# Designing a minibinder for abnormal eversion of vulva protein 20

The target is abnormal eversion of vulva protein 20.

Target sequence: MGLLTIIKKQKLKDKEIRVLMLGLDNSGKTTIVKKILNEDVNEVSPTLGFNIRTVTRGQYKLNIWDIGGQKTLRPFWRNYFEKTDFMIWVVDASATDRLHDCRKELQAILNEDRLVGAGVLIWINKLDLVDPDQRDKTVERISGHLDLDQIPEGHNTTIMGCSAYTGYNLDAGMDLVVKEVSERLFLFD

Starting binder sequence: QPESLDDFYINFDDYDLSPQEIQAAWNEAYREVRRETRGSGLSEAAFYRRVAERYEELLRERDAQ

Computed backbone of the complex, before any changes:
């Protein structure tokens, strides 16, 4: 049993998972966190740069670091990469004019050495704004635009559509985070 | 231009502080800098650089207690 395995087993014993939530401004990150915490998503408060929220999921505490996505704050993101267990990248499904910037920022993050090994969930958010019969096509189109085949090895990446407003797929995403973090530690047993 | 976050780094694991204490320090730094720079014409990038610098000072002060 190597040192990395011992450190990962200690994290599992402590039952805390460090989750970094990133995305461009107005992607709906803070609304997602509020919905997960059963808070009123219609009471939007200005983000003062970042928010750290704790969510209990099963036997685990998820410490979610929701960091402001404004262009001036994006260089600040890297200060949060170290010891991140899982990263959630949030995309606004209705903002097709921003997908190029979204791809550029995501690829830069995934090439960061300090984030290597973290699991990745891409939430294509705001699907409630898309006609129901177009949602699968919208997720497929955005997934293709993000060019996920160029993601470096070392990031197990999952993409799914969601809605912060309705709660669609938020529980599924949180369950994925817990499952993938815990499964990586079992693989070393 | 040189007043950006591009070269700023904080390792939060260097501090023996809870997530709540880490958040509180940021909120304090933000409010202090906003109050001190109101009406100054400071760019958004320069504003957040100063917030980050004050934040690091607060983290050190609270960790030293």
């Amino acid at each position: 049993m190597g040192l990395l395995t011992i450190i990962k087993k200690q994290k599992l014993k402590d039952k805390e998972i460090r989750v970094l939530m990133l995305g461009l401004d107005n992607s709906g990150k803070t609304t997602i966190v509020k919905k997960i915490l059963n808070e009123d998503v219609n009471e939007v408060s200005p983000t003062l740069g970042f928010n750290i929220r704790t969510v209990t999921r099963g036997q685990y505490k998820l410490n979610i670091w929701d960091i402001g996505g404004q262009k001036t704050l994006r260089p600040f993101w890297r200060n949060y990469f170290e010891k991140t267990d899982f990263m959630i990248w949030v995309v606004d499904a209705s903002a097709t004019d921003r997908l190029h910037d979204c791809r550029k920022e995501l690829q830069a993050i995934l090439n960061e050495d300090r984030l290597v090994g973290a699991g990745v969930l891409i939430w294509i958010n705001k699907l409630d704004l898309v006609d129901p019969d177009q949602r699968d096509k919208t997720v497929e189109r955005i997934s293709g635009h993000l060019d996920l085949d160029q993601i470096p090895e070392g990031h197990n990446t999952t993409i799914m559509g969601c809605s912060a407003y309705t709660g669609y797929n938020l529980d599924a995403g949180m369950d994925l985070v817990v499952k993938e973090v815990s499964e990586r530690l079992f693989l070393f047993d | 231009q040189p007043e950006s976050l591009d070269d700023f780094y904080i390792n939060f694991d260097d501090y023996d502080l809870s997530p709540q204490e880490i958040q509180a320090a940021w909120n304090e730094a933000y409010r202090e800098v906003r109050r001190e720079t109101r009406g100054s014409g400071l760019s958004e990038a320069a504003f957040y650089r100063r917030v980050a610098e004050r934040y690091e000072e607060l983290l050190r002060e609270r960790d030293a207690q």

All structures and binding changes here are a computational model's predictions, not measurements.

## 1. Trp26Arg

Trp26, in the binder's first helix, packs against target Leu48, Phe50 and Phe76 and hydrogen-bonds to the Leu48 backbone. What happens with arginine there?

Result: The candidate is less likely to bind, by the model, and the starting design remains the parent sequence. No reliable pose emerges. Arginine can donate hydrogen bonds, but its charged tip is probably a poor substitute for a broad ring among nonpolar neighbors.

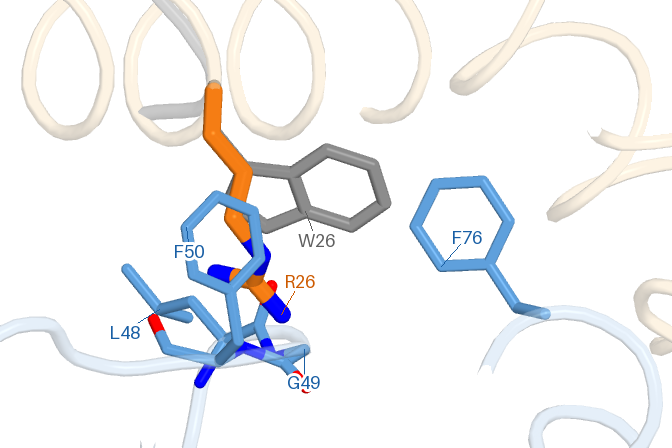
Trp26Arg overlaid on the parent's pose near Leu48, Phe50 and Phe76, with the old side chain gray, the new one orange and target residues blue. Dashes in these pictures mark polar contacts in a single prediction; the discussion ignores those that don't recur across predictions.

## 2. Leu5Phe + Glu44Lys

The binder's loop residue Leu5 rests on target Leu73 and Phe76, with a backbone hydrogen bond to Arg78. Glu44, in its second helix, touches and hydrogen-bonds to target Thr72. How do a ring and a charge reversal fare together?

Result: Computed binding goes down, and the parent stays. The model cannot place this candidate confidently. Crowding at position 5 or loss of glutamate's hydrogen-bond acceptor could each be responsible.

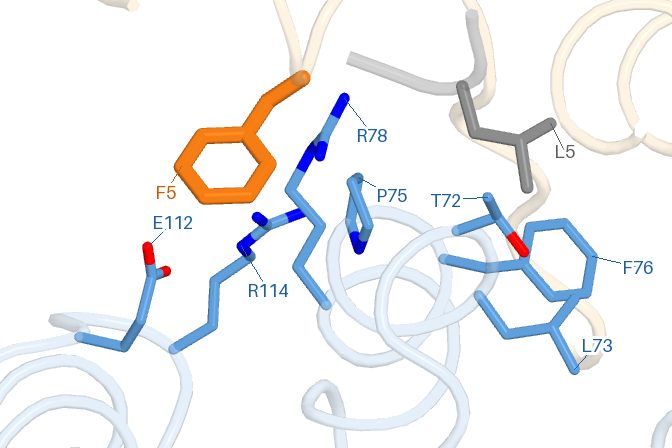
Leu5Phe overlaid on the parent's pose near target Leu73, Pro75, Phe76 and Arg78.

## 3. Phe8Lys

In the same binder loop, Phe8 lies against target Phe76 while its backbone hydrogen-bonds to Arg78 and Asn79. Can lysine take its place?

Result: The mutation is predicted to be deleterious and is dropped. The binding pose is uncertain. Lysine gives up ring-to-ring packing and brings positive charge near Arg78, both plausible costs.

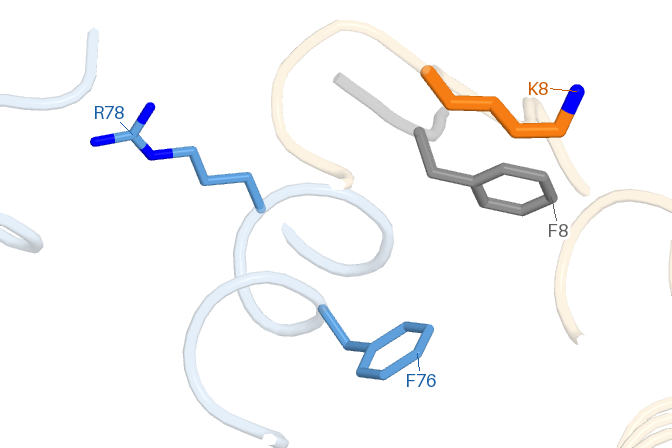
Phe8Lys with target Phe76 and Arg78.

## 4. Pro19Leu + Ala52Gly

Pro19, in the binder's first helix, only grazes target Ile52 and Asn63. Binder Ala52, in the second helix, contacts target Phe76. What comes of enlarging one and shrinking the other?

Result: Computed binding is about level, so the parent is kept. Leu19 packs on Ile52 and Asn63, while Gly52 has no lasting contact. Three other binder contacts disappear: Leu5's backbone bond to Arg78, Ile22's packing on Ile52 and Trp26's on Phe76. Gains and losses may cancel, though the pair cannot establish that.

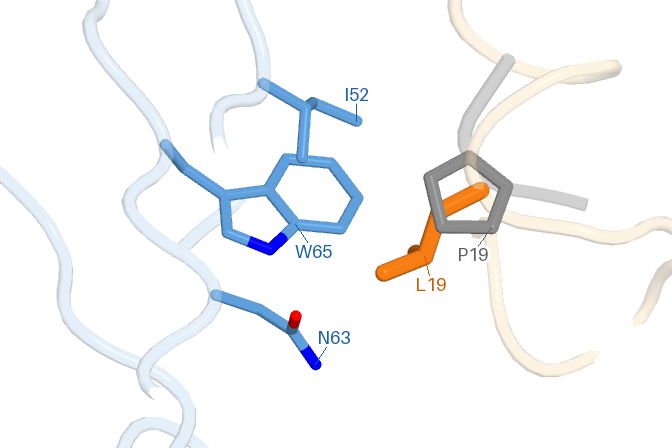
Pro19Leu with target Ile52, Asn63 and Trp65.

## 5. Tyr48Gly

Tyr48, in the binder's second helix, leans on target Leu73. What does removing its side chain do?

Result: The candidate underperforms in silico and is set aside. It has no dependable pose. Glycine offers nothing to cover Leu73 and tends to weaken helices, so both packing and folding may suffer.

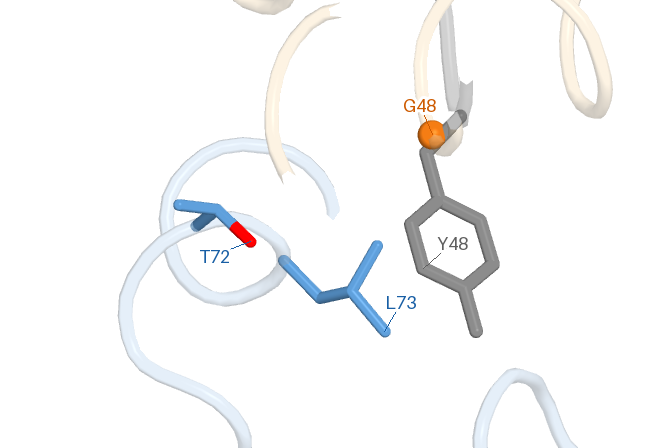
Tyr48Gly with target Thr72 and Leu73.

## 6. Ile10Leu

The binder's loop residue Ile10 makes a backbone hydrogen bond to target Asn79. Does swapping it for its isomer matter?

Result: This is a predicted gain, and the candidate becomes the parent sequence. Leu10 keeps the bond and also packs on Asn79. Leucine branches farther from the backbone than isoleucine, which may let the loop settle more comfortably against the target.

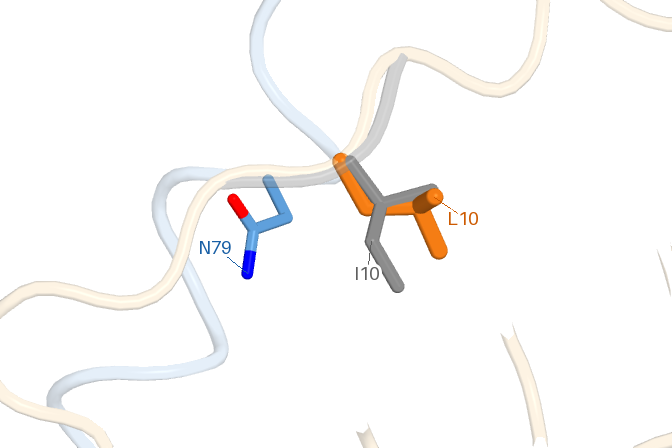
Ile10Leu with target Asn79.

## 7. Glu44Leu

Glu44, in the binder's second helix, both packs on target Thr72 and hydrogen-bonds to it. How does a nonpolar replacement compare?

Result: Computed binding falls, leaving the parent in place. Leu44 still touches Thr72 but cannot form the side-chain hydrogen bond, and binder Leu10 loses its packing on Asn79. Lysine cannot accept that bond either, so both candidates mutated here are consistent with a preference for an acceptor.

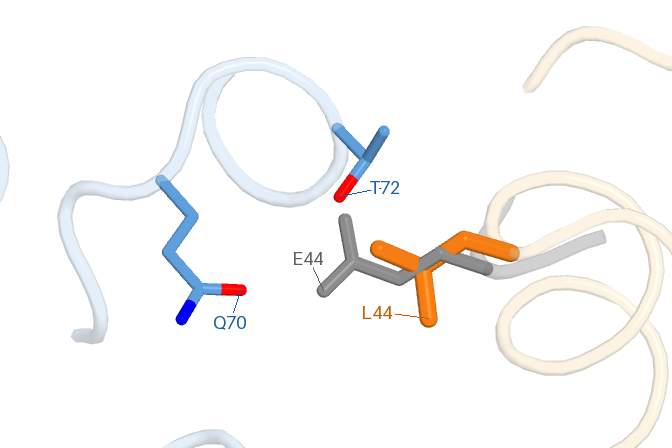
Glu44Leu with target Gln70 and Thr72.

## 8. Arg38Ala

Arg38 sits in the loop between the binder's helices, with no persistent target contact. What is the effect of trimming it to alanine?

Result: The mutation is predicted to be neutral and is not adopted. Ala38 makes no lasting contact either, suggesting that this side chain contributes little to the interface.

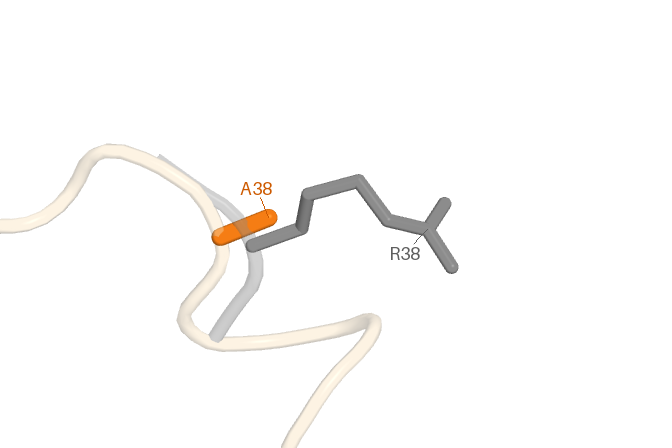
Arg38Ala, with no target residue near enough to draw.

## 9. Phe8Tyr + Tyr9Glu

In the binder's opening loop, Phe8 packs on target Phe76 and makes backbone bonds to Arg78 and Asn79, while Tyr9 brushes Asn79 and Arg114. What follows from adding a hydroxyl and an acid?

Result: The model predicts a loss, and neither mutation is kept. Tyr8 retains only the Arg78 bond, and Glu9 merely skims Arg78, Asn79 and Arg114. Binder Phe12 gains contact with Arg18, while Leu10 stops packing on Asn79. As with lysine, position 8 may suffer from added polarity beside Phe76, but Glu9 could share the blame.

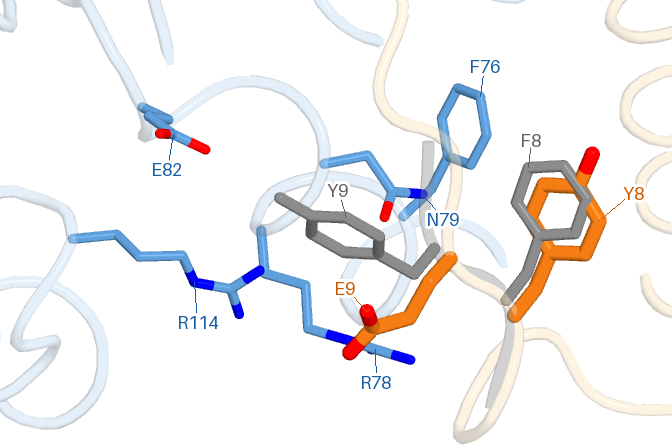
Phe8Tyr + Tyr9Glu with target Phe76, Arg78, Asn79 and Arg114.

## 10. Asp13Ile + Tyr55Lys

The binder's loop residue Asp13 forms a salt bridge with target Arg18 and touches Lys83. Tyr55, in its second helix, packs on target Phe76. How does the binder respond to losing a negative charge and gaining a positive one?

Result: This candidate is far less likely to bind, by the model, and is discarded. No trustworthy pose is found. Isoleucine cannot pair with Arg18, and lysine has no ring to offer Phe76; either loss, or both, could explain the drop.

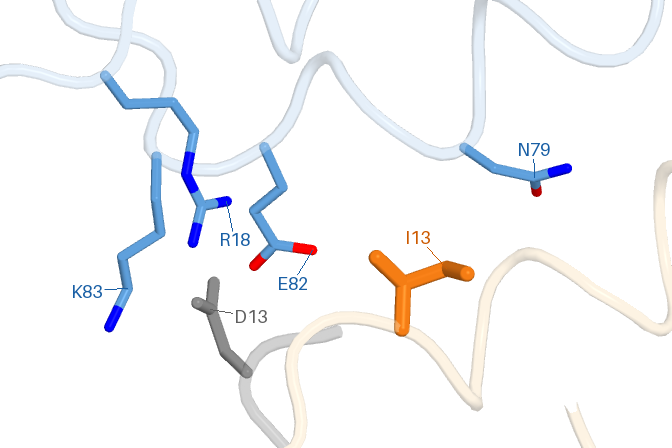
Asp13Ile overlaid on the parent's pose near target Arg18, Asn79, Glu82 and Lys83.

## 11. Leu5Trp

Binder Leu5 packs on target Leu73 and Phe76, and its loop backbone bonds to Arg78. What does tryptophan do here?

Result: It underperforms the parent in silico and is not retained. Trp5 keeps Phe76 and the Arg78 bond but trades Leu73 for Pro75. Binder Tyr9 gains contact with Arg114, while two backbone bonds vanish, Asp6 to Arg78 and Phe8 to Asn79. A bulky ring may displace the loop, which would also fit the Leu5Phe candidate.

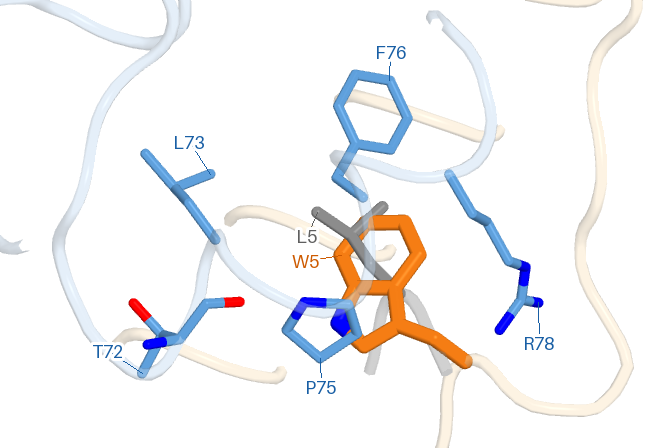
Leu5Trp with target Leu73, Pro75, Phe76 and Arg78.

## 12. Tyr55Trp

Tyr55, in the binder's second helix, rests against target Phe76. How does a larger aromatic side chain fare?

Result: Computed binding is essentially unchanged, so tyrosine stays. Trp55 reaches Phe50 and Tyr80 as well as Phe76, while binder Leu10 loses its packing on Asn79. The site seems to accommodate either ring, and touching more residues need not bring a predicted gain.

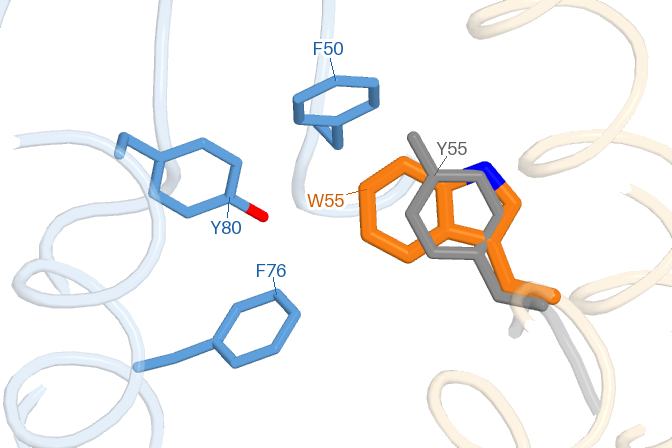
Tyr55Trp with target Phe50, Phe76 and Tyr80.

## 13. Asp6Glu + Phe12Val

In the binder's opening loop, Asp6 makes a backbone bond to target Arg78, and Phe12 packs on Trp65, Asn79 and Tyr80. What happens when the acid lengthens and the nonpolar side chain shrinks?

Result: Computed binding goes up sharply, and both mutations enter the parent sequence. Glu6 keeps the bond and adds packing on Pro75; Val12 holds Trp65 and Tyr80 but releases Asn79. Elsewhere in the binder, Tyr9 now packs on Asn79 and Tyr55 hydrogen-bonds to Tyr80, while Phe8's bond to Asn79 and Leu10's packing there disappear. A smaller residue 12 may let the binder reseat, or the longer acid may fit better; neither mutation can be credited alone.

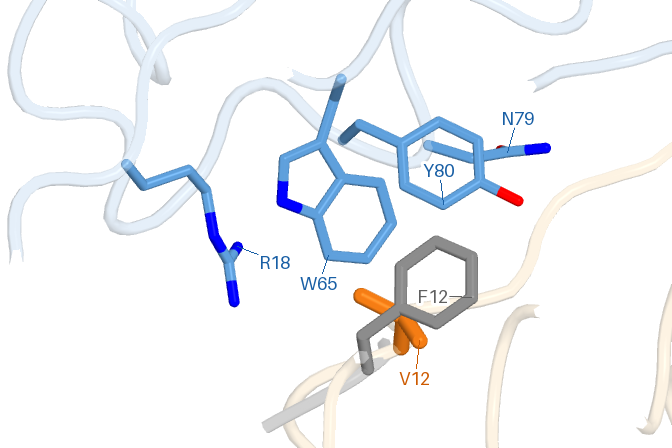
Phe12Val with target Arg18, Trp65, Asn79 and Tyr80.

## 14. Asn11Asp + Gln20Ala

The binder's loop residue Asn11 hydrogen-bonds to target Glu82, and Gln20, in its first helix, lightly touches target Thr54. What comes of replacing both amides?

Result: The pair is predicted to be neutral, and the parent stands. Asp11 puts like charge near Glu82, and Ala20 has no stable contact. Binder Leu5 gains a backbone bond to Arg78, but Tyr9 stops packing on Asn79 and Gln23 on Phe50. The apparent repulsion has no evident net cost, which the contacts do not readily explain.

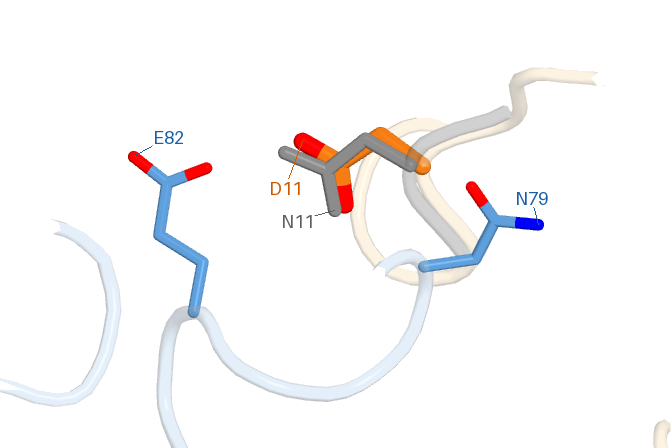
Asn11Asp with target Asn79 and Glu82.

## 15. Leu10Phe

In the current parent, the binder's loop residue Leu10 holds target Asn79 through a backbone bond alone. Does a ring change the picture?

Result: The model sees no clear difference, so leucine remains. Phe10 keeps the bond and packs on Asn79, and binder Val12 adds a backbone-to-backbone bond there. Packing on Asn79 thus seems to matter little by itself. Leucine and phenylalanine both lack isoleucine's branch next to the backbone, which may be the more relevant feature.

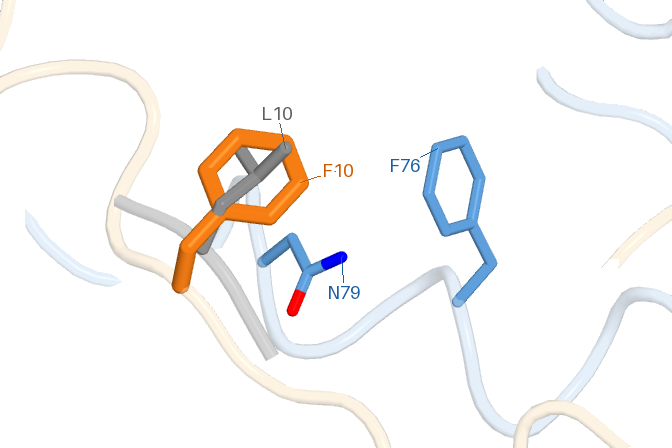
Leu10Phe with target Phe76 and Asn79.

## 16. Pro19Leu

Pro19, in the binder's first helix, now packs on target Ile52. How does leucine fare without an accompanying mutation?

Result: The mutation is predicted to be beneficial and is carried forward. Leu19 spans Ile52, Asn63 and Trp65, probably covering this strand surface better than compact proline. Binder Leu5 gains its backbone bond to Arg78, while Tyr9 loses packing on Asn79. Ala52Gly may have masked this benefit in candidate 4, although the parent has also changed since then.

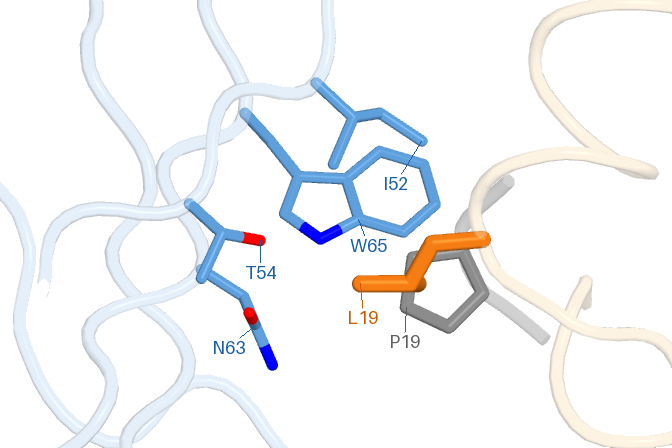
Pro19Leu with target Ile52, Thr54, Asn63 and Trp65.

## The resulting design

The best design carries Asp6Glu + Ile10Leu + Phe12Val + Pro19Leu. It far outperforms the starting binder in silico, and its predicted interface is confident.

Final binder sequence: QPESLEDFYLNVDDYDLSLQEIQAAWNEAYREVRRETRGSGLSEAAFYRRVAERYEELLRERDAQ

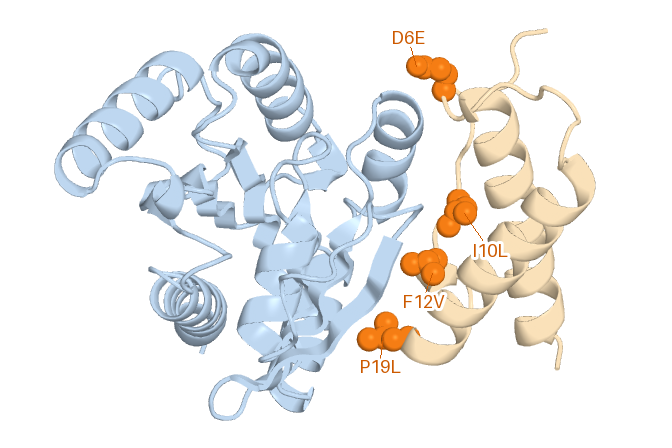
The whole final complex, with the target pale blue, the binder pale orange and side chains that differ from the start as orange spheres.

## What this target wants from a binder

The predictions favor nonpolar cover for the target's Phe50, Leu73 and Phe76. Binder Leu5, Phe8, Trp26, Tyr48 and Tyr55 provide it, with tryptophan tolerated at 55. Beside that patch, they favor leucine at binder position 19, across target Ile52, Asn63 and Trp65. Valine at 12, against Trp65 and Tyr80, is favored together with glutamate at 6.

Polar contacts frame this core. The binder's loop backbone bonds to target Arg78 and Asn79, with leucine or phenylalanine suiting position 10. Binder Glu44 bonds to Thr72, Asp13 pairs with Arg18, and Gln23, never mutated, bonds to the backbone of Phe50 and Ile52.

The predictions argue against positive charge at binder positions 8 and 26, tryptophan at 5, glycine at 48 and leucine at 44. The largest predicted loss comes from removing the acid at 13 and the ring at 55 together, so the safer choice is to keep both.